# Editing a minibinder against methyltransferase-like protein 27

The target is methyltransferase-like protein 27 from Lingula unguis, possibly a single domain of it.

Target sequence: MSSEKVRGVVTDITRLDITNDEVMDKYKVWAQSYDEDLSFIEYNPPKIGASELSKLLGDNKNALILDAAAGTGLVAIELKKNGFQNIDALDASAEMLEKAKEKKLYNNVICDFMGPNRLDIKDDTYDGVVTVGSFCPGHVNGSCLAELIRIVKPGGYIVIALKKVFLPVLGYNGQGLHEIMDEHTKAGRWDVLANHPIPRYHEMEEGMLYIFRIKVQGF

Starting binder sequence: QKLPLSELEFDKVVNDLTIIITYFMRKGTGVEEALDYVREIAESSLKDAIKKSKEYKEIYDKLMEAKTLEEAAEAKELLIKLYKEAKQ

Co-folded model of the target and the binder:
């Protein structure tokens, strides 16, 4: 496996016209080599997401964290290095989650989609949610944001990092992702703590970082 | 020979332009938003190449001055052609 071949795999699984069914089929196969393949490229999203959430939570090492779209658990590895122990995983791919479970990182593991669906998670459960590399074509889009607000405690955080070029194409019901985010801000559901580009998200790719602090109970 | 645009830079700029142009052409609205993204991609991805090559500068100018997605797509195709010819 080479850096060029890994870049091809990433580009194919995030291409504009990819369907969720195809994404699920590809991750089912890719789960076996995912971690090894990513080692051939500069892949920073797990470190970025974990670092940003760790700064926000500070000394609250008992914080309950959801690693949303956890995949094989790369974010949780970084969170554990920073002293956080109470981590749950959410991912739609059972095969990716089996790899995550092998790492023994999580208290609970939830296999479900991150979209407009209601998750089997109570209101105001988490001190923080982190999701990185999930907002891609055919993967996660803005339909998930209402549910993420519901499951995070007032004063808790949502950390999102995504590839910048995907930002305009990941809307829902005719609204762009940034428009959906702006509506939640205008409705007073969260404060915006970060909304800016980040360099070297993976290799030369630029990312976008969003950090929200939740202001509402339930939702 | 050292190309004004590396293969990694070329793959990135072509992929990013293709994503934006294709999405907004299918959407049928938001042309001004799309062209803003096209200009941002050109500026970030071709920045060094335009210092080394007037042909890349001409393509950069076409992307920056595009008024339609069809014009942006044409400039993208010229970029692909120039890169492939230079790589031979």
């Amino acid at each position: 496996m080479s850096s060029e071949k890994v870049r091809g795999v990433v580009t194919d699984i995030t291409r504009l016209d990819i369907t969720n069914d195809e994404v699920m089929d590809k991750y089912k196969v890719w789960a076996q080599s995912y971690d090894e393949d990513l080692s051939f490229i500069e892949y920073n999203p797990p470190k970025i997401g974990a670092s940003e959430l760790s700064k926000l939570l500070g000394d609250n090492k008992n914080a309950l964290i959801l690693d949303a779209a956890a995949g094989t658990g790369l974010v949780a590895i970084e969170l554990k290095k920073n002293g956080f122990q109470n981590i749950d995983a959410l991912d739609a791919s059972a095969e990716m989650l089996e790899k995550a479970k092998e790492k023994k990182l999580y208290n609970n593991v939830i296999c479900d989609f991150m979209g407009p669906n209601r998750l089997d998670i109570k209101d105001d459960t988490y001190d923080g949610v982190v999701t990185v590399g999930s907002f891609c074509p055919g993967h996660v889009n803005g339909s998930c944001l209402a549910e993420l607000i519901r499951i995070v405690k007032p004063g808790g955080y949502i950390v999102i990092a995504l590839k910048k070029v995907f930002l305009p194409v990941l809307g829902y019901n005719g609204q762009g992702l940034h428009e959906i985010m702006d509506e939640h801000t205008k409705a007073g559901r969260w404060d915006v703590l970060a909304n800016h580009p980040i360099p070297r998200y993976h290799e030369m790719e630029e990312g976008m970082l969003y950090i929200f602090r939740i202001k509402v109970q339930g939702f | 020979q050292k190309l004004p645009l590396s293969e990694l830079e070329f793959d990135k700029v072509v992929n990013d332009l293709t994503i934006i142009i294709t999405y907004f052409m299918r959407k049928g609205t938001g042309v001004e938003e799309a062209l803003d993204y096209v200009r941002e991609i050109a500026e970030s991805s071709l920045k060094d190449a335009i210092k080394k090559s007037k042909e890349y500068k001409e393509i950069y100018d076409k992307l920056m001055e595009a008024k339609t997605l069809e014009e942006a797509a044409e400039a993208k195709e010229l970029l692909i052609k120039l890169y492939k010819e230079a790589k031979q």

All structures and binding outcomes here are computed predictions, with no affinity measurements behind them.

## Step 1: E9D

The starting design is the first running best. In its helix 1, E9 rests against the target's M204, and the edit shortens it to aspartate. Predicted binding is sharply reduced, and the variant cannot be placed reliably on the target. Since the charge is preserved, the likely cause is the lost methylene, which helps glutamate reach the methionine, or aspartate's poorer fit in a helix. E9 stays.

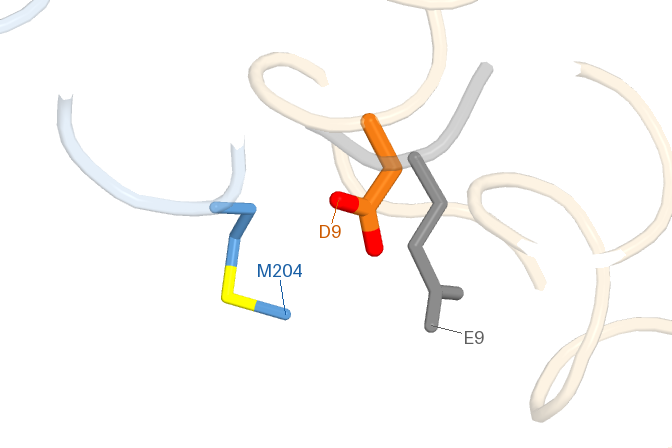
The E9D edit beside target M204, with the old side chain in gray, the new one in orange and target residues in blue. Dashes in these pictures mark polar contacts in a single prediction; the description keeps to bonds found in a majority of the models.

## Step 2: E33V

E33, in the binder's helix 2, only grazes the target's P168 and H178. Replacing it with valine is predicted to be tolerated. V33 makes no persistent contact with the target, which suggests that the glutamate's light contacts contribute little. With nothing gained, the edit is not kept.

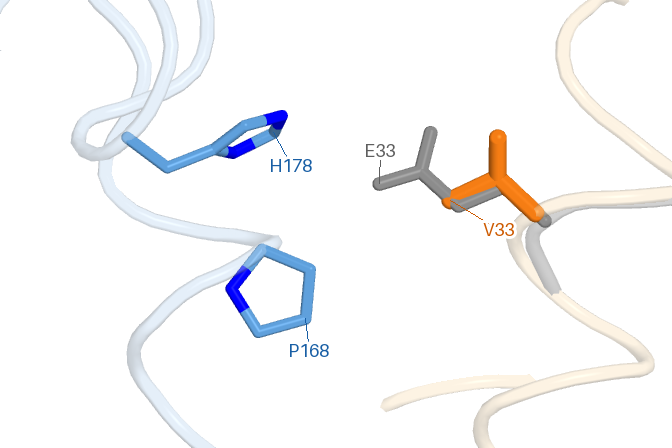
The E33V edit with target P168 and H178.

## Step 3: D16M

The binder's D16, in helix 1, lies against target V165 and close to the similarly charged E205. The edit swaps it for methionine. This is predicted to be highly damaging, leaving no dependable binding geometry. Removing a repulsion and offering valine a nonpolar partner looks attractive on paper, but a long, flexible side chain may fit poorly where a short one sat. D16 is retained.

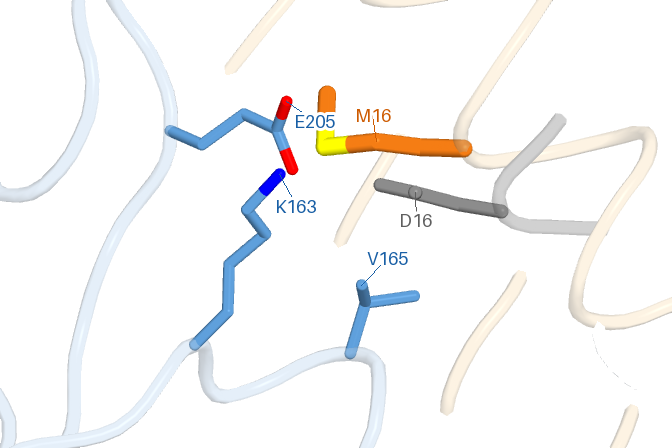
The D16M edit with target K163, V165 and E205.

## Step 4: E7K

E7, in the binder's helix 1, sits near another negative charge, the target's E4. With lysine in its place, predicted binding is improved. K7 lies against E4 and forms a salt bridge with it, so the gain probably comes from turning a repulsion into an attraction. The E7K design becomes the running best.

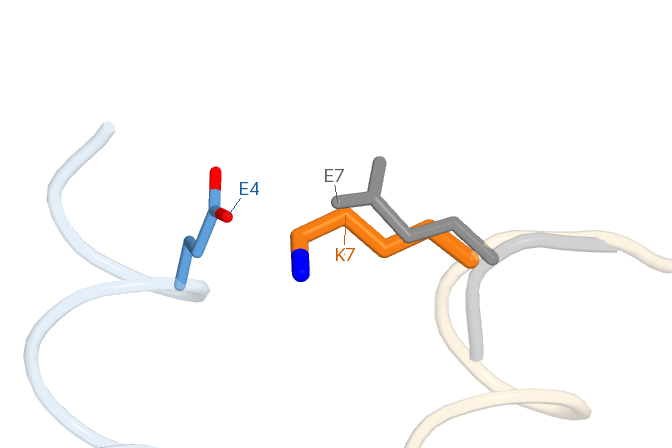
The E7K edit beside target E4.

## Step 5: T22I

In helix 1 of the binder, T22 contacts the target's L16. The change to isoleucine is predicted to be damaging. I22 meets the same leucine and finds no additional partner. A more hydrophobic residue would ordinarily suit leucine, so the contacts leave the loss unexplained, though the added bulk or the missing hydroxyl may matter. The edit is dropped.

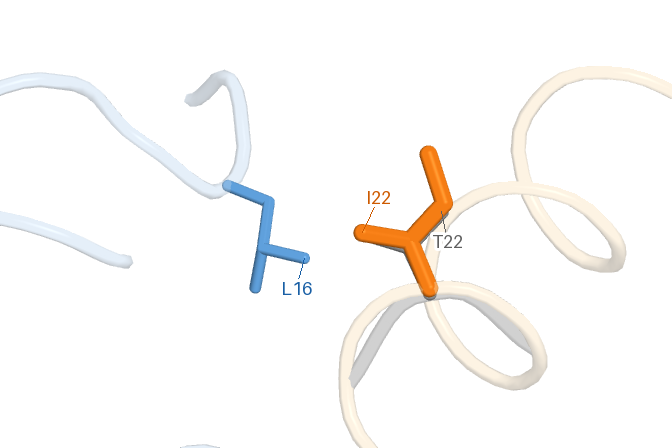
The T22I edit beside target L16.

## Step 6: M64Q

The binder's M64 lies in helix 3 and has no lasting contact with the target. When it becomes glutamine, predicted binding is essentially unchanged. Q64 is also clear of the target, which probably explains why the switch to a polar side chain matters so little. The running best keeps M64.

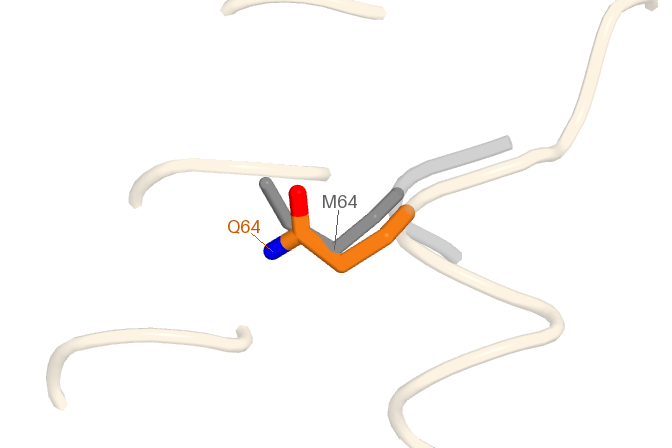
The M64Q edit, with no target residue near enough to be drawn.

## Step 7: E33R

This edit reverses the charge of binder E33, the light contact with target P168 and H178, by introducing arginine. Predicted binding is reduced. R33 does form a salt bridge with the target's E179, but an exposed ion pair can be worth little, and it may not offset what the reversal costs elsewhere. E33 remains.

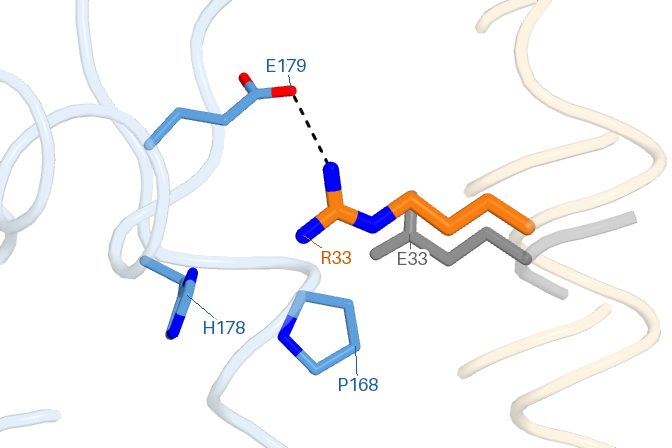
The E33R edit with target P168, H178 and E179.

## Step 8: N15H

N15, in the binder's helix 1, brushes the target's T11 and K163. Histidine here is predicted to be damaging. H15 still skims T11 and trades K163 for an equally faint contact with F166. The ring may add bulk without finding a snug fit, although such weak contacts give no firm explanation. The edit is discarded.

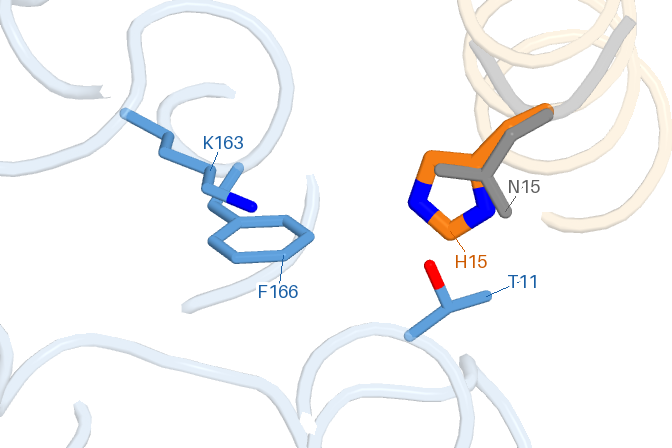
The N15H edit with target T11, K163 and F166.

## Step 9: I19A

In the running best, I19 of helix 1 nestles against the target's V165, F166 and V169. The edit trims it to alanine. Predicted binding is greatly reduced, and the model settles on no trustworthy arrangement of the two chains. A single methyl group probably cannot cover this hydrophobic patch as isoleucine does. I19 stays.

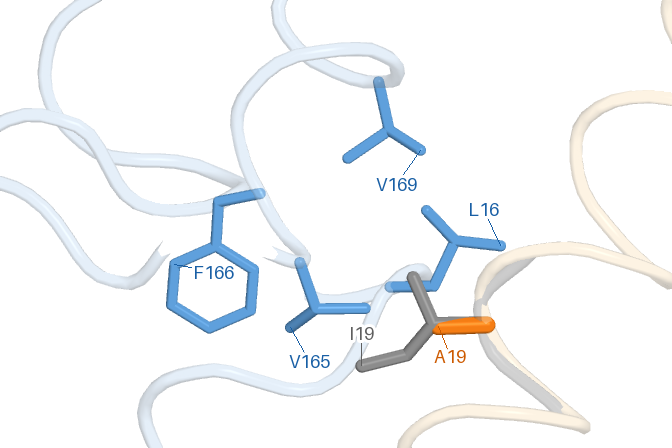
The I19A variant laid onto the earlier design's pose, with target L16, V165, F166 and V169.

## Step 10: Y37K

Y37, in the binder's helix 2, leans on the target's P168. Substituting lysine is predicted to be severely damaging, and the variant's position on the target becomes uncertain. Aromatic rings stack well against proline, and a flexible, charged chain is unlikely to replace that flat surface. The tyrosine is kept.

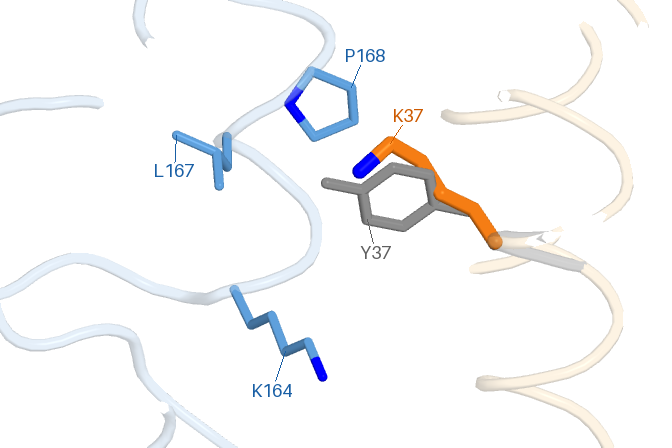
The Y37K variant laid onto the earlier design's pose, with target K164, L167 and P168.

## Step 11: L8Y

The binder's L8, in helix 1, touches target R7 and M204. Exchanging it for tyrosine leaves predicted binding about unchanged. Y8 keeps both partners, reaches E203 and makes a hydrogen bond to the backbone of M204. The site appears to have room for a ring, but the new bond may only repay the cost of removing water from the polar groups. L8 stays in the running best.

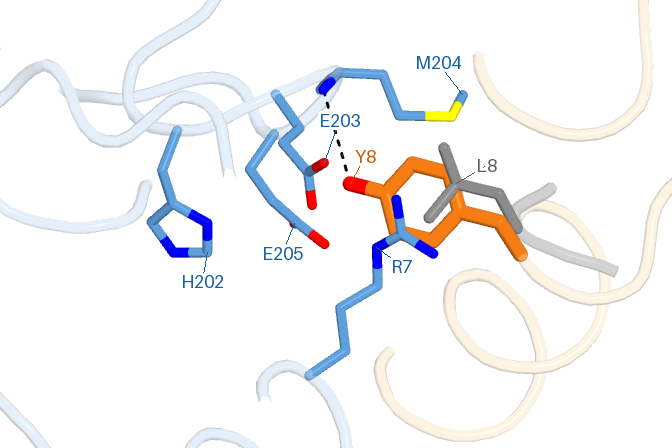
The L8Y edit with target R7, H202, E203, M204 and E205.

## Step 12: I20F

I20, in the binder's helix 1, sits against the target's V165, and the edit enlarges it to phenylalanine. The result is a steep reduction in predicted binding, with no credible docked arrangement. Both residues are hydrophobic, so shape is the likely problem: a rigid ring may crowd a space that fits isoleucine. The edit is not adopted.

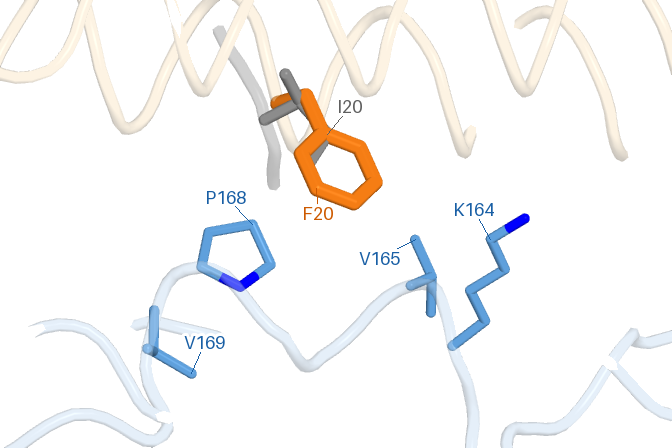
The I20F edit with target K164, V165, P168 and V169.

## Step 13: E33P

Binder E33, at the fringe of target P168 and H178, is changed to proline. The edit is predicted to be damaging. P33 has no stable target contact, but the tolerated valine had none either, so lost contact is an unlikely cause. Proline lacks an amide hydrogen and restricts the backbone, which may disturb helix 2. The running best is left as it is.

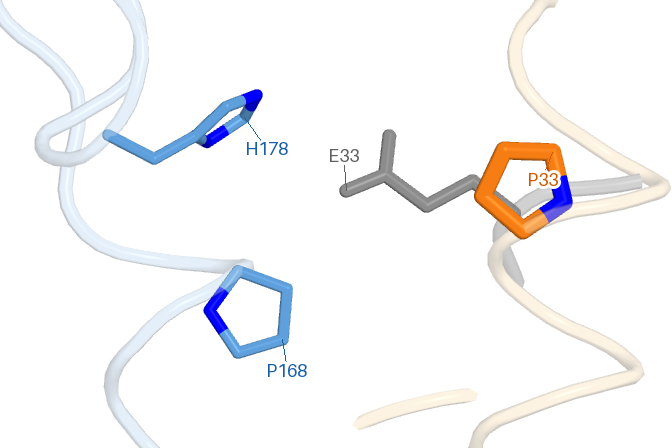
The E33P edit with target P168 and H178.

## Step 14: E33K

Here lysine replaces binder E33 and its glancing contacts with target P168 and H178. Predicted binding is reduced, and K33 makes only a faint approach to the target's E179. Both positive residues have now fared worse while neutral valine was tolerated. This suggests that positive charge is unwelcome here, even though the negative charge is dispensable. E33 is retained.

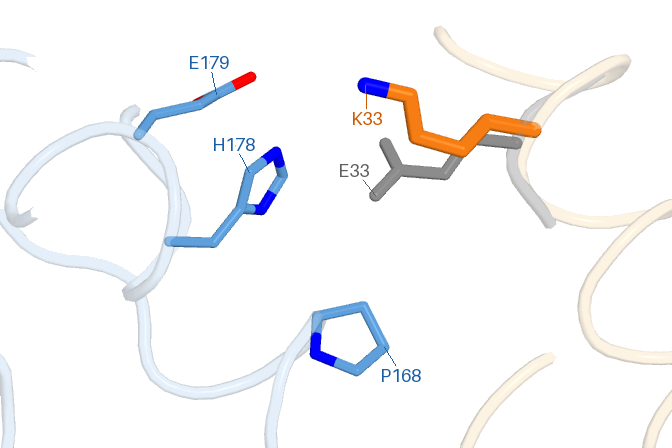
The E33K edit with target P168, H178 and E179.

## Step 15: Q1M

Q1 lies in the loop at the binder's N-terminus and makes no regular contact with the target. Methionine is predicted to be tolerated there. M1 does not engage the target either, so its nonpolar side chain presumably has nothing to contribute. The edit is not carried forward.

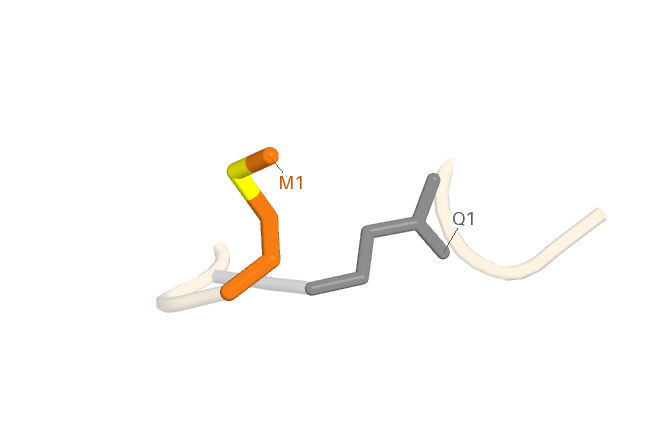
The Q1M edit, with no target residue close enough to show.

## Step 16: K12I

K12, in the binder's helix 1, lies along the target's M204 and E205. The change to isoleucine is predicted to be advantageous. I12 keeps both partners, while elsewhere binder I19 loses its contact with target V165. The lysine had no salt bridge with E205 and probably served mainly as a nonpolar surface, a role that isoleucine may fill better beside methionine. The design carrying E7K and K12I becomes the running best.

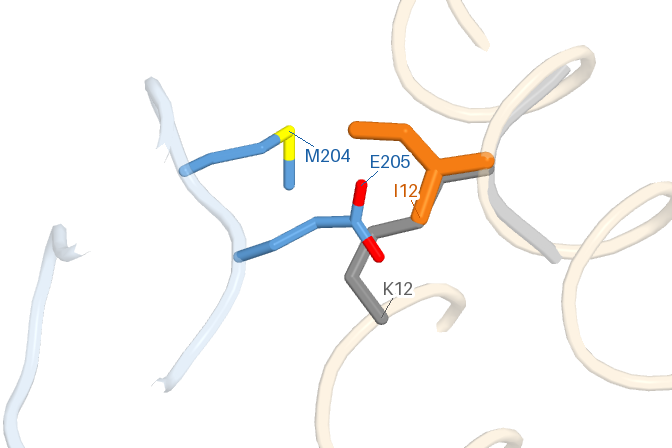
The K12I edit with target M204 and E205.

## Step 17: F24V

The binder's F24, in helix 1, rests on target P168, and the edit makes it valine. Predicted binding is heavily reduced, and no reliable complex emerges. Valine is hydrophobic too, but it probably lacks the reach and the broad face needed to cover the proline. F24 stays.

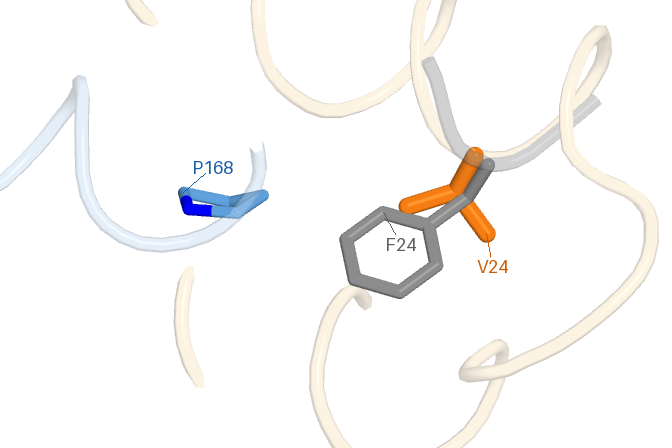
The F24V edit beside target P168.

## Step 18: D16M

Methionine again replaces binder D16, now with K7 and I12 present. The aspartate still contacts target V165 and sits near E205. The edit is predicted to be damaging, though less drastically than in step 3.

This time the complex can be modelled. M16 contacts V165, while binder I19 regains V165 and loses V169. The shift suggests that the longer side chain alters how helix 1 sits, which may outweigh any relief of charge repulsion. D16 is kept.

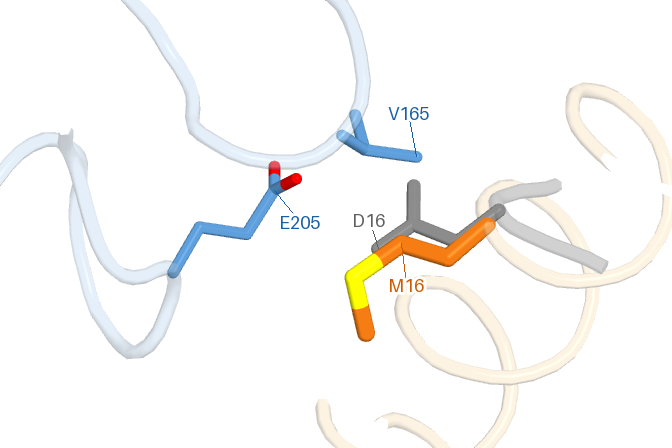
The D16M edit with target V165 and E205.

## The resulting design

The overall best is the design from step 16, carrying E7K and K12I. Its predicted binding is greatly improved over the start, and its interface is modelled with confidence.

Final binder sequence: QKLPLSKLEFDIVVNDLTIIITYFMRKGTGVEEALDYVREIAESSLKDAIKKSKEYKEIYDKLMEAKTLEEAAEAKELLIKLYKEAKQ

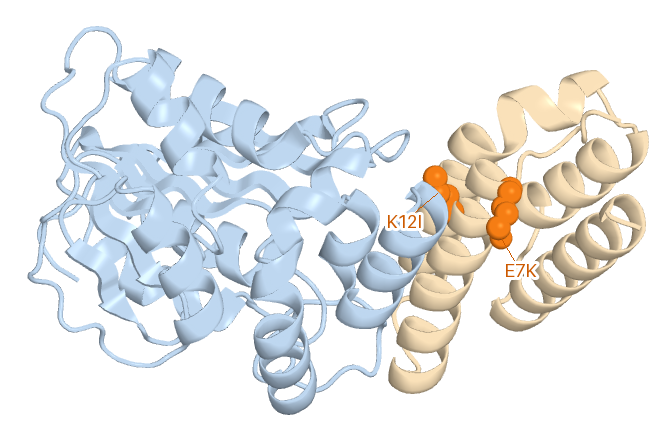
The whole final complex, with the target in pale blue, the binder in pale orange and the side chains that differ from the start as orange spheres.

## What this target wants from a binder

The predictions favor well-fitted nonpolar side chains over the target's helical patch of V165, P168 and V169. The binder's aromatic F24 and Y37 cover P168, I20 meets V165, and I19 and Y23 meet V169. Shrinking I19 or F24, enlarging I20 and putting lysine at 37 each carry a large predicted cost, so size and shape appear to matter as well as hydrophobicity.

Around the target's M204 and E205, the predictions favor isoleucine over lysine at binder position 12 and glutamate over aspartate at 9, while position 8 accepts leucine or tyrosine. The short D16 is preferred to methionine despite the nearby negative charge. Against target L16, which binder Y23 also touches, threonine is preferred to isoleucine at 22.

A positive residue at binder position 7 is favored opposite target E4. The final model also has salt bridges from binder R26 to target D17 and from binder E40 to target K164, although no edit tests them.

At the margins, the predictions argue against histidine at binder position 15 and against arginine, lysine or proline at 33, even where a new salt bridge forms. The edits at positions 1 and 64, which lie off the interface, make no appreciable difference to predicted binding.